Engineer: The target is acyl-homoserine-lactone synthase from Chelatococcus reniformis.

Target sequence: MRWHKLRKPDGREIDQFDTEDAVHIIEHAADGSVEAYSRLLPTMKPHLLTHVYPEILQGAPAPQGPTIWELTRCAVPVSKSETRAFDPRTRRIMLAVVETSLRMGVTGLVMEGRLWSLQRLMEYGWDIVPLASPVMYDDYEIAPFFAYVDEAMLHSTREALGIYEPVLEPVPSLLVA

Starting minibinder: MFRHILVLVPLSGGPGKRVYQFYLGGEPYTVEVDDDDDDDDDDDKFEKILEKILEKISEFLKKVEEENN

Folding the sequences together gives this model.
């Protein structure tokens, strides 16, 4: 599986923040193969925006808090398709991110990405804002984003994707035990 | 086997170990992954850890399928 990464201007890739506290979201096909992946990092610990890419904040404060997490590594196995159309595998993983965030009591998601990604998330109806002006980084216009997480985000994401059933494995509500 | 989306939530593990809890079919399970002792200065540590996690999950799913046959 190939991953899309940002590189520092000196050509170095830096991703040493898969800490013990990362939450991993993994989508498997019926044959057991991985269809999609995403990762949540706690902002109360070292994470990408504050420790690897602080320059993209351009002096703006980084959102941090016990209920604020960083969404990163949203990826699918690379297809050789030349279309730039929306990849259907990304649809379910994005809904899974929202469902997971609500289960965890997350109230805000920090992310770093291309302006195209911001536009797509706005089309999902996310209450999402840039934290700083876009800058060129690794040949793309990159900006830090913040999204408010609540039940409205879940509703709008389901509507935008046309997926109305939960995508996560069930958790027993009463016992969870 | 059906399509699944698993959420791996970290638990406290022993030294050099990462333990994750996830739900499948309404039941909790755990997997244990060795945290590579010699890659603390390696820029690709995330990819190494992820590959180990995916291997353990794949082993787990394969075992569940065999037990259901």

Analyst: All structures and mutation effects here are computed predictions, not measurements.

Engineer: Binder Tyr23 rests on target Val171 and Pro172. Binder Glu47 forms a salt bridge with target Lys5 and touches Trp3, while binder Leu50 meets target Trp3 and Tyr37. Weaker or stronger with Y23F, E47R and L50M?

Analyst: Weaker, by prediction. Phe23 keeps its contacts and adds target Leu175, but Arg47 finds no steady partner, and Met50 trades target Trp3 for His24. Reversing the charge beside a lysine may contribute.

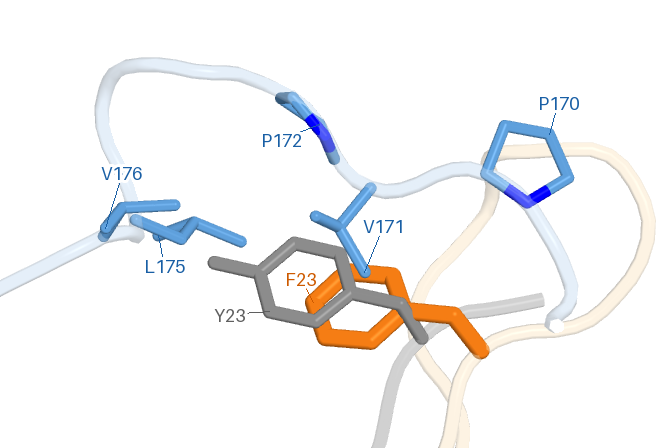
Y23F near target Val171, Pro172 and Leu175, with the old side chain gray, the new one orange and target residues blue. Each close-up shows one of several predicted models, with close polar atoms joined by dashes; the discussion ignores those that don't recur across predictions.

Engineer: Binder Tyr23 covers that valine and proline, while its helix residues Ile53 and Ile57 touch target His24 and His28, respectively. Would Y23E, I53V and I57V make a stronger or weaker binder?

Analyst: Far weaker in the prediction, which cannot place the binder reliably. With no contacts to read, I can only suggest that glutamate suits that nonpolar patch poorly and the valines leave gaps.

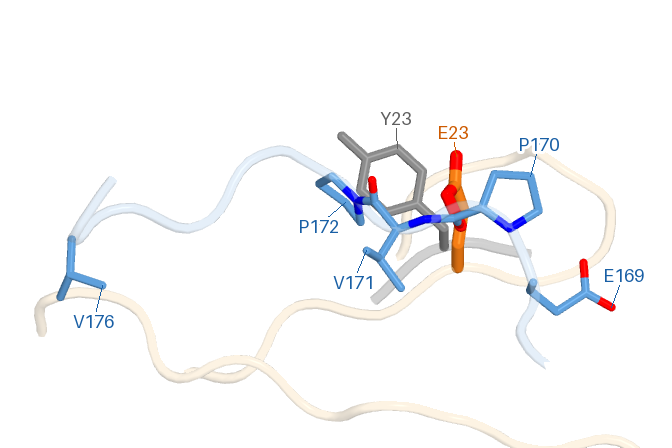
Y23E with target Glu169, Val171 and Pro172.

Engineer: Binder Leu8 pairs backbones with target His24 and touches Ile26. Binder Asp42 makes a backbone hydrogen bond to target Gln16, and binder Leu61 meets target His28. Is the L8T, D42Y and L61Q variant worth synthesizing for tighter binding?

Analyst: No, it is predicted to bind much worse. Thr8 keeps the pairing and adds a hydrogen bond but leaves target Ile26. Tyr42 has no stable contact, and Gln61 bonds to the backbone of target Ala30. The binder shifts, and its Arg3 loses a salt bridge to target Glu27. Making two nonpolar contacts polar may unseat it.

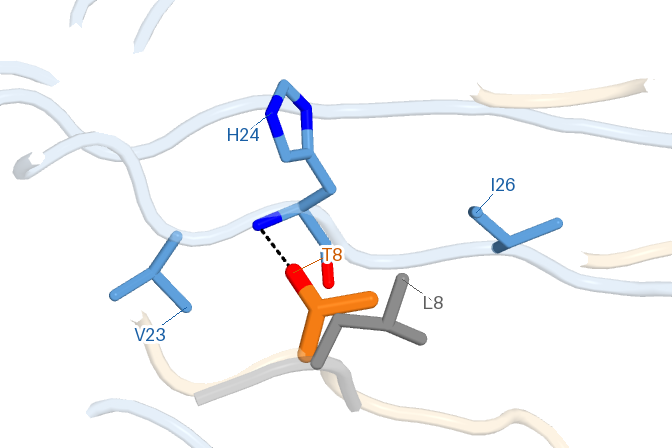
L8T beside target Val23, His24 and Ile26.

Engineer: Binder Asp40 grazes target Gln16, binder Asp43 touches target Glu13, and binder Leu50 sits against target Trp3 and Tyr37. Does a D40N, D43I and L50W variant bind less well than the current lead?

Analyst: Yes, less well as modelled. Asn40 and Ile43 make no lasting contact, while Trp50 lies against target Ile26, His28 and Val34 in a shifted pose. The bulky ring may force that move.

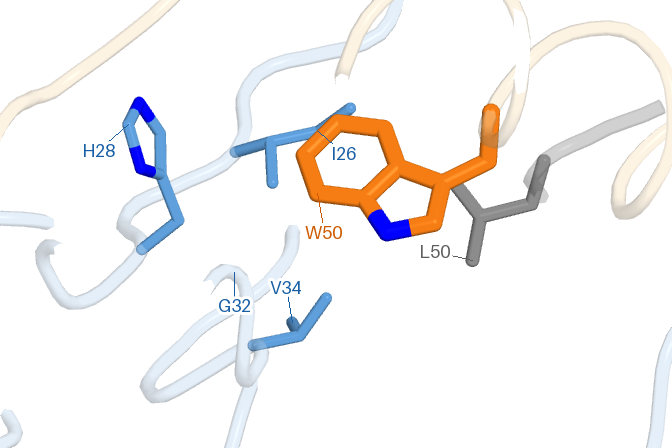
L50W near target Ile26, His28 and Val34, with the old binder laid onto the new pose.

Engineer: Binder His4 pairs backbones with target His28 and hydrogen-bonds to Glu169. Binder Arg18 forms a salt bridge with target Asp18 and bonds to the backbone there and at Thr19. Is binding gained or reduced with H4T and R18Y?

Analyst: Predicted binding is greatly reduced, and no dependable pose emerges. Tyrosine cannot replace arginine's charge, which is a plausible cause, though H4T may share the blame.

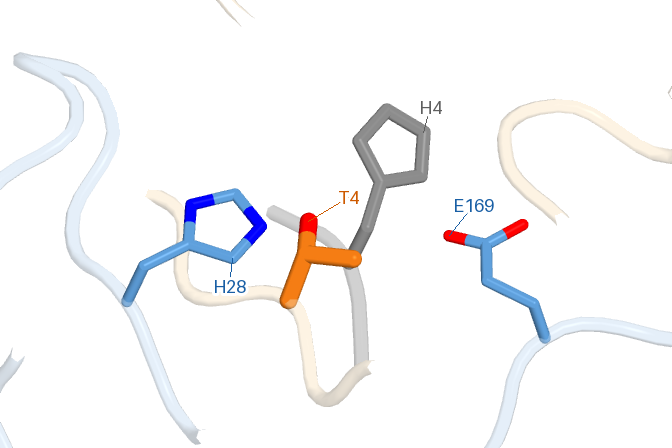
H4T with target His28 and Glu169.

Engineer: Binder Ser12 lies in a loop without a regular target partner, and binder Ile53 leans on target His24. Rate S12P with I53V: helps, hurts or neutral?

Analyst: It hurts predicted binding. Neither new residue holds a target contact. Valine may be too short to reach the histidine, or proline may constrain the loop.

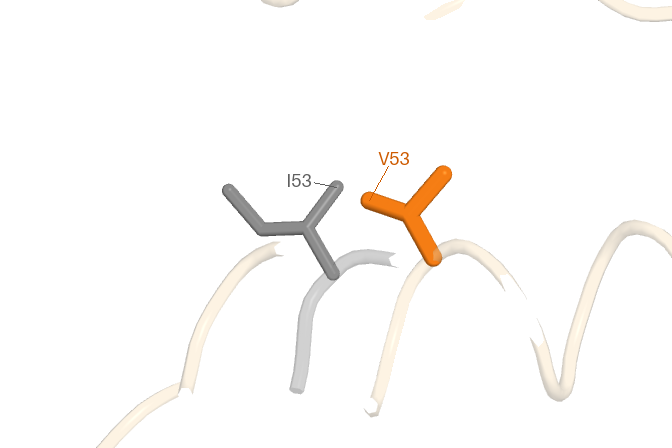
I53V, with the old binder laid onto the new pose and no target residue close enough to draw.

Engineer: Binder Phe2, just before the first strand, brushes target Ala29 and Ala30. Binder His4 bonds to target His28 and Glu169. Weaker or stronger with F2P and H4V?

Analyst: Stronger in the prediction, so both carry forward into the current lead. Pro2 still brushes the alanines, and Val4 keeps the backbone pairing but loses target Glu169. The contacts don't explain the gain. Valine's preference for strands or proline's rigidity might steady this segment.

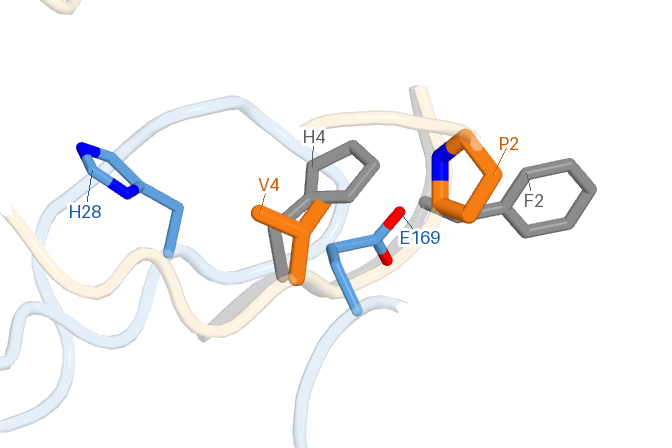
H4V and F2P with target His28 and Glu169.

Engineer: Binder Arg3 forms salt bridges with target Glu27 and Glu35, close to the target's like-charged Arg92. Binder Val4 pairs with target His28, and binder Gly26 skims target Pro170 and Pro172. Would you call an R3N, V4L and G26V variant stronger or weaker?

Analyst: Much weaker as computed, with the binder displaced. Asn3 hydrogen-bonds to both glutamates, Leu4 keeps the pairing, and Val26 has no steady contact. Lost charge attraction could matter, as could losing glycine's flexibility in a loop.

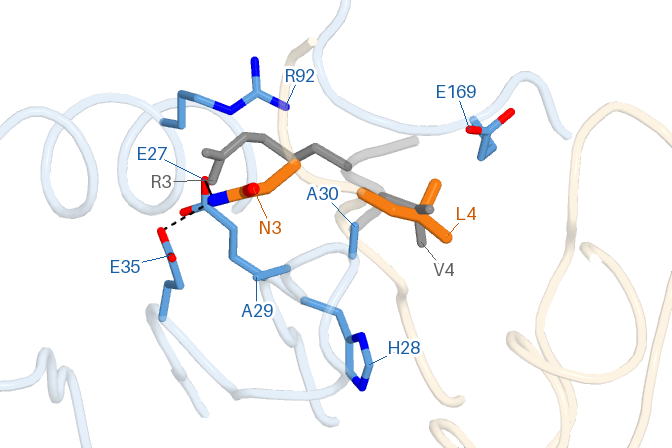
R3N and V4L among target Glu27, His28, Glu35 and Arg92.

Engineer: Binder Leu6 pairs backbones with target Ile26, while Val33, in the binder's third strand, has no consistent target contact. Is L6I with V33I worth making for tighter binding?

Analyst: No, it is expected to bind worse. Ile6 keeps the pairing and Ile33 stays out of the interface, so the contacts offer no clear reason.

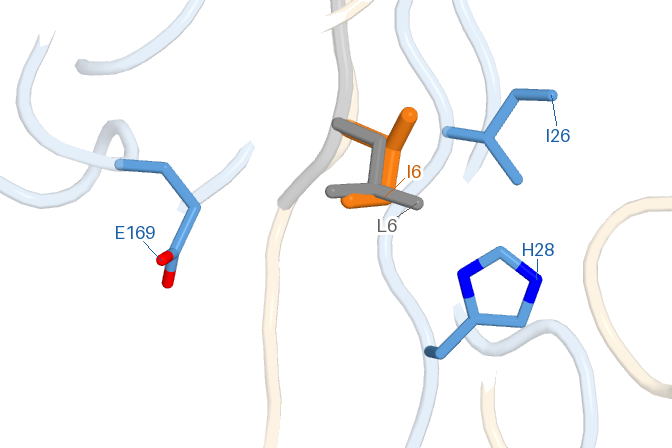
L6I beside target Ile26, His28 and Glu169.

Engineer: In the current lead's helix, Ile57 only grazes target His28, and binder Ser58 has no fixed partner. Does a variant with I57V and S58K bind less well?

Analyst: Yes, predicted binding drops. Val57 sits against target His28 and binder Lys58 reaches target Asp31, but binder Phe46 loses target Asp18, Arg39 and Arg73. Gains at one end of the helix may cost contact at the other.

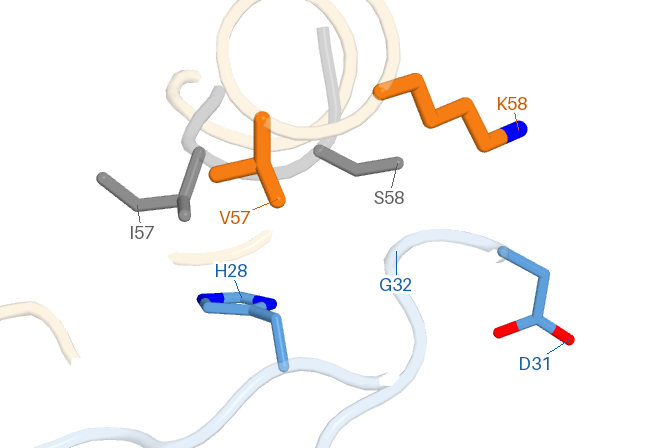
I57V and S58K near target His28, Asp31 and Gly32, with the old binder laid onto the new pose.

Engineer: Binder Val4 and Leu6 pair backbones with target His28 and Ile26, respectively, and binder Ile49 lightly touches target Asp18. Is binding gained or reduced with V4I, L6T and I49L?

Analyst: Gained, by prediction, and this becomes the current lead. Both pairings persist, Ile4 reaches target Glu169, and binder Thr6 touches and hydrogen-bonds to target His28. Binder Leu49 has no steady contact. Binder Met1 now pairs backbones with target Ala30, although binder Arg18 loses its salt bridge. The longer pairing and threonine's hydrogen bond may explain the gain, but no mutation is isolated.

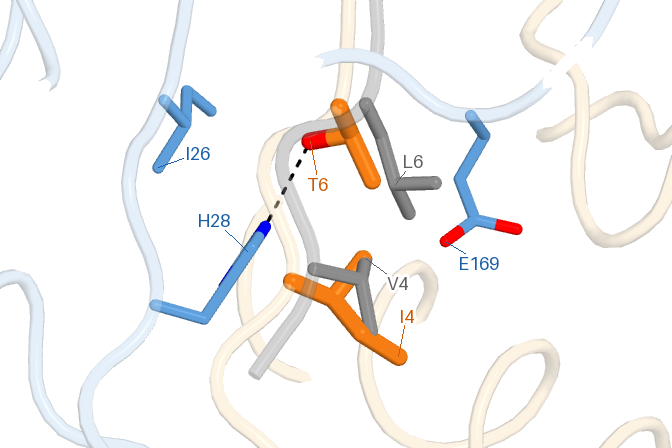
L6T and V4I with target Ile26, His28 and Glu169.

Engineer: Binder Ile4 now touches target Glu169, binder Asp42 lies near the like charge of target Asp18, and binder Leu54 rests on target Gly32. Rate I4V, D42N and L54Q: helps, hurts or neutral?

Analyst: It hurts, as modelled. Val4 still touches target Glu169. Binder Asn42 and Gln54 bond to the backbones of target Asp15 and Asp31, respectively. However, binder Met1 loses its pairing with target Ala30, which may outweigh the new bonds and the relieved repulsion.

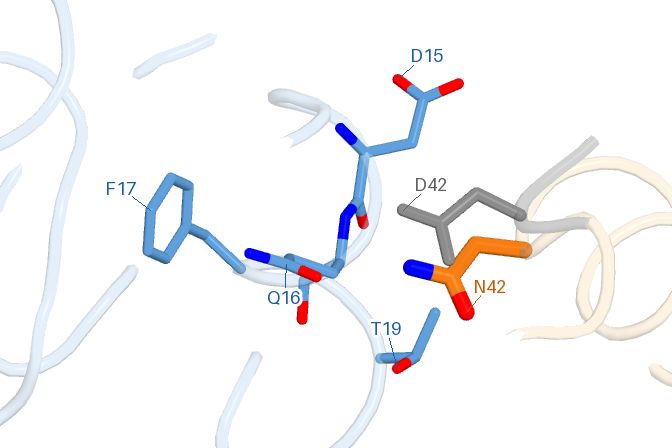
D42N near target Asp15 and Gln16, with the old binder laid onto the new pose.

Engineer: With binder Ile4 and Asp42 placed as before, and Ile57 against target His28, is an I4V, D42N and I57V variant weaker or stronger?

Analyst: Far weaker in the prediction. Both valines keep their positions' contacts, and Asn42 just brushes target Asp15 and Gln16. Binder Met1 again loses its pairing, though the contacts don't explain why this drop is larger.

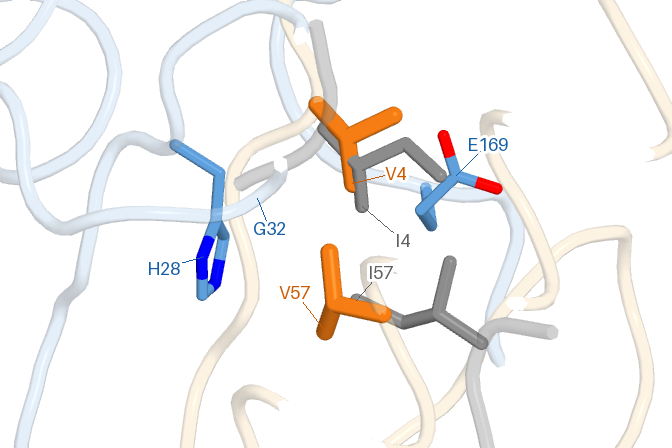
I4V and I57V with target His28, Gly32 and Glu169.

Engineer: Binder Asp43 now lacks a steady partner, while binder Ile4 and Leu54 touch target Glu169 and Gly32, respectively. Would I4V, D43S and L54Q give a stronger or weaker binder?

Analyst: Weaker, as computed. Val4 touches target His28 and Glu169, binder Ser43 meets target Asp15, and binder Gln54 bonds to the backbone of target Asp31. Binder Met1 lets go of target His28 and Ala30, and the new polar contacts apparently fail to compensate.

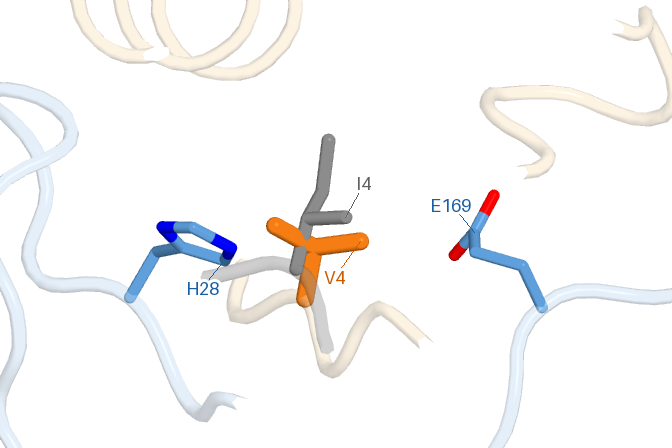
I4V beside target His28 and Glu169.

Engineer: Take binder Ile4 on target Glu169, binder Asp42 near target Asp18, and the binder's unengaged Asp43. Is an I4V, D42N and D43S variant worth synthesizing for tighter binding?

Analyst: No, it is predicted to bind far worse. The binder moves, Val4 keeps only its backbone pairing, and neither Asn42 nor Ser43 holds a contact. Every I4V variant loses the binder's Met1 pairing, which suggests isoleucine supports it, though other mutations always accompany that change.

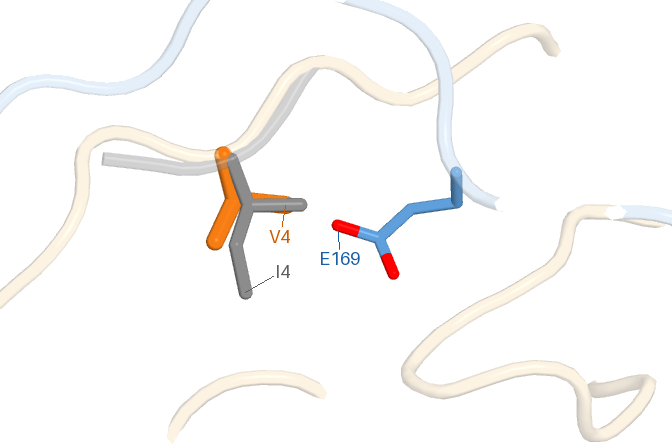
I4V with target Glu169.

Engineer: Which design comes out best overall?

Analyst: The one carrying F2P, H4I, L6T and I49L relative to the start. Its predicted binding is far better than the starting design's, and its interface is modelled with confidence.

Final sequence: MPRIITVLVPLSGGPGKRVYQFYLGGEPYTVEVDDDDDDDDDDDKFEKLLEKILEKISEFLKKVEEENN

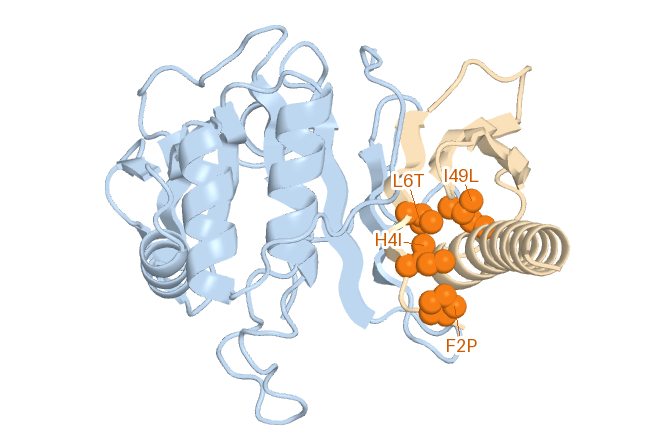
The final complex, with the target pale blue, the binder pale orange and side chains that differ from the start as orange spheres.

Engineer: What does this target want from a binder?

Analyst: The predictions favor a strand laid along the target's own, with binder Met1, Ile4, Thr6 and Leu8 pairing backbones with target Ala30, His28, Ile26 and His24. At binder position 4 they favor isoleucine, which suits strands and reaches target Glu169, and at position 6 a small side chain that can hydrogen-bond to target His28. Nonpolar binder Ile5, Val7, Leu8 and Pro10 supply packing around that strand.

The favored design also keeps positive binder Arg3 by target Glu27, binder Arg18 bonded to the backbone of target Asp18, and an aromatic ring at binder position 23 over target Val171 and Pro172. Its helix presents hydrophobic Phe46, Leu50, Leu54 and Ile57 to the target surface from Ile26 to Tyr37.

Variants fare worse in the predictions when they remove those arginines, put a charge at binder position 23, make Leu8 or Leu54 polar, enlarge Leu50 to tryptophan, or shorten Ile53 or Ile57. Those replacing binder Asp42 or Asp43 also lose. Since the mutations all come in groups, each single-position preference remains an inference.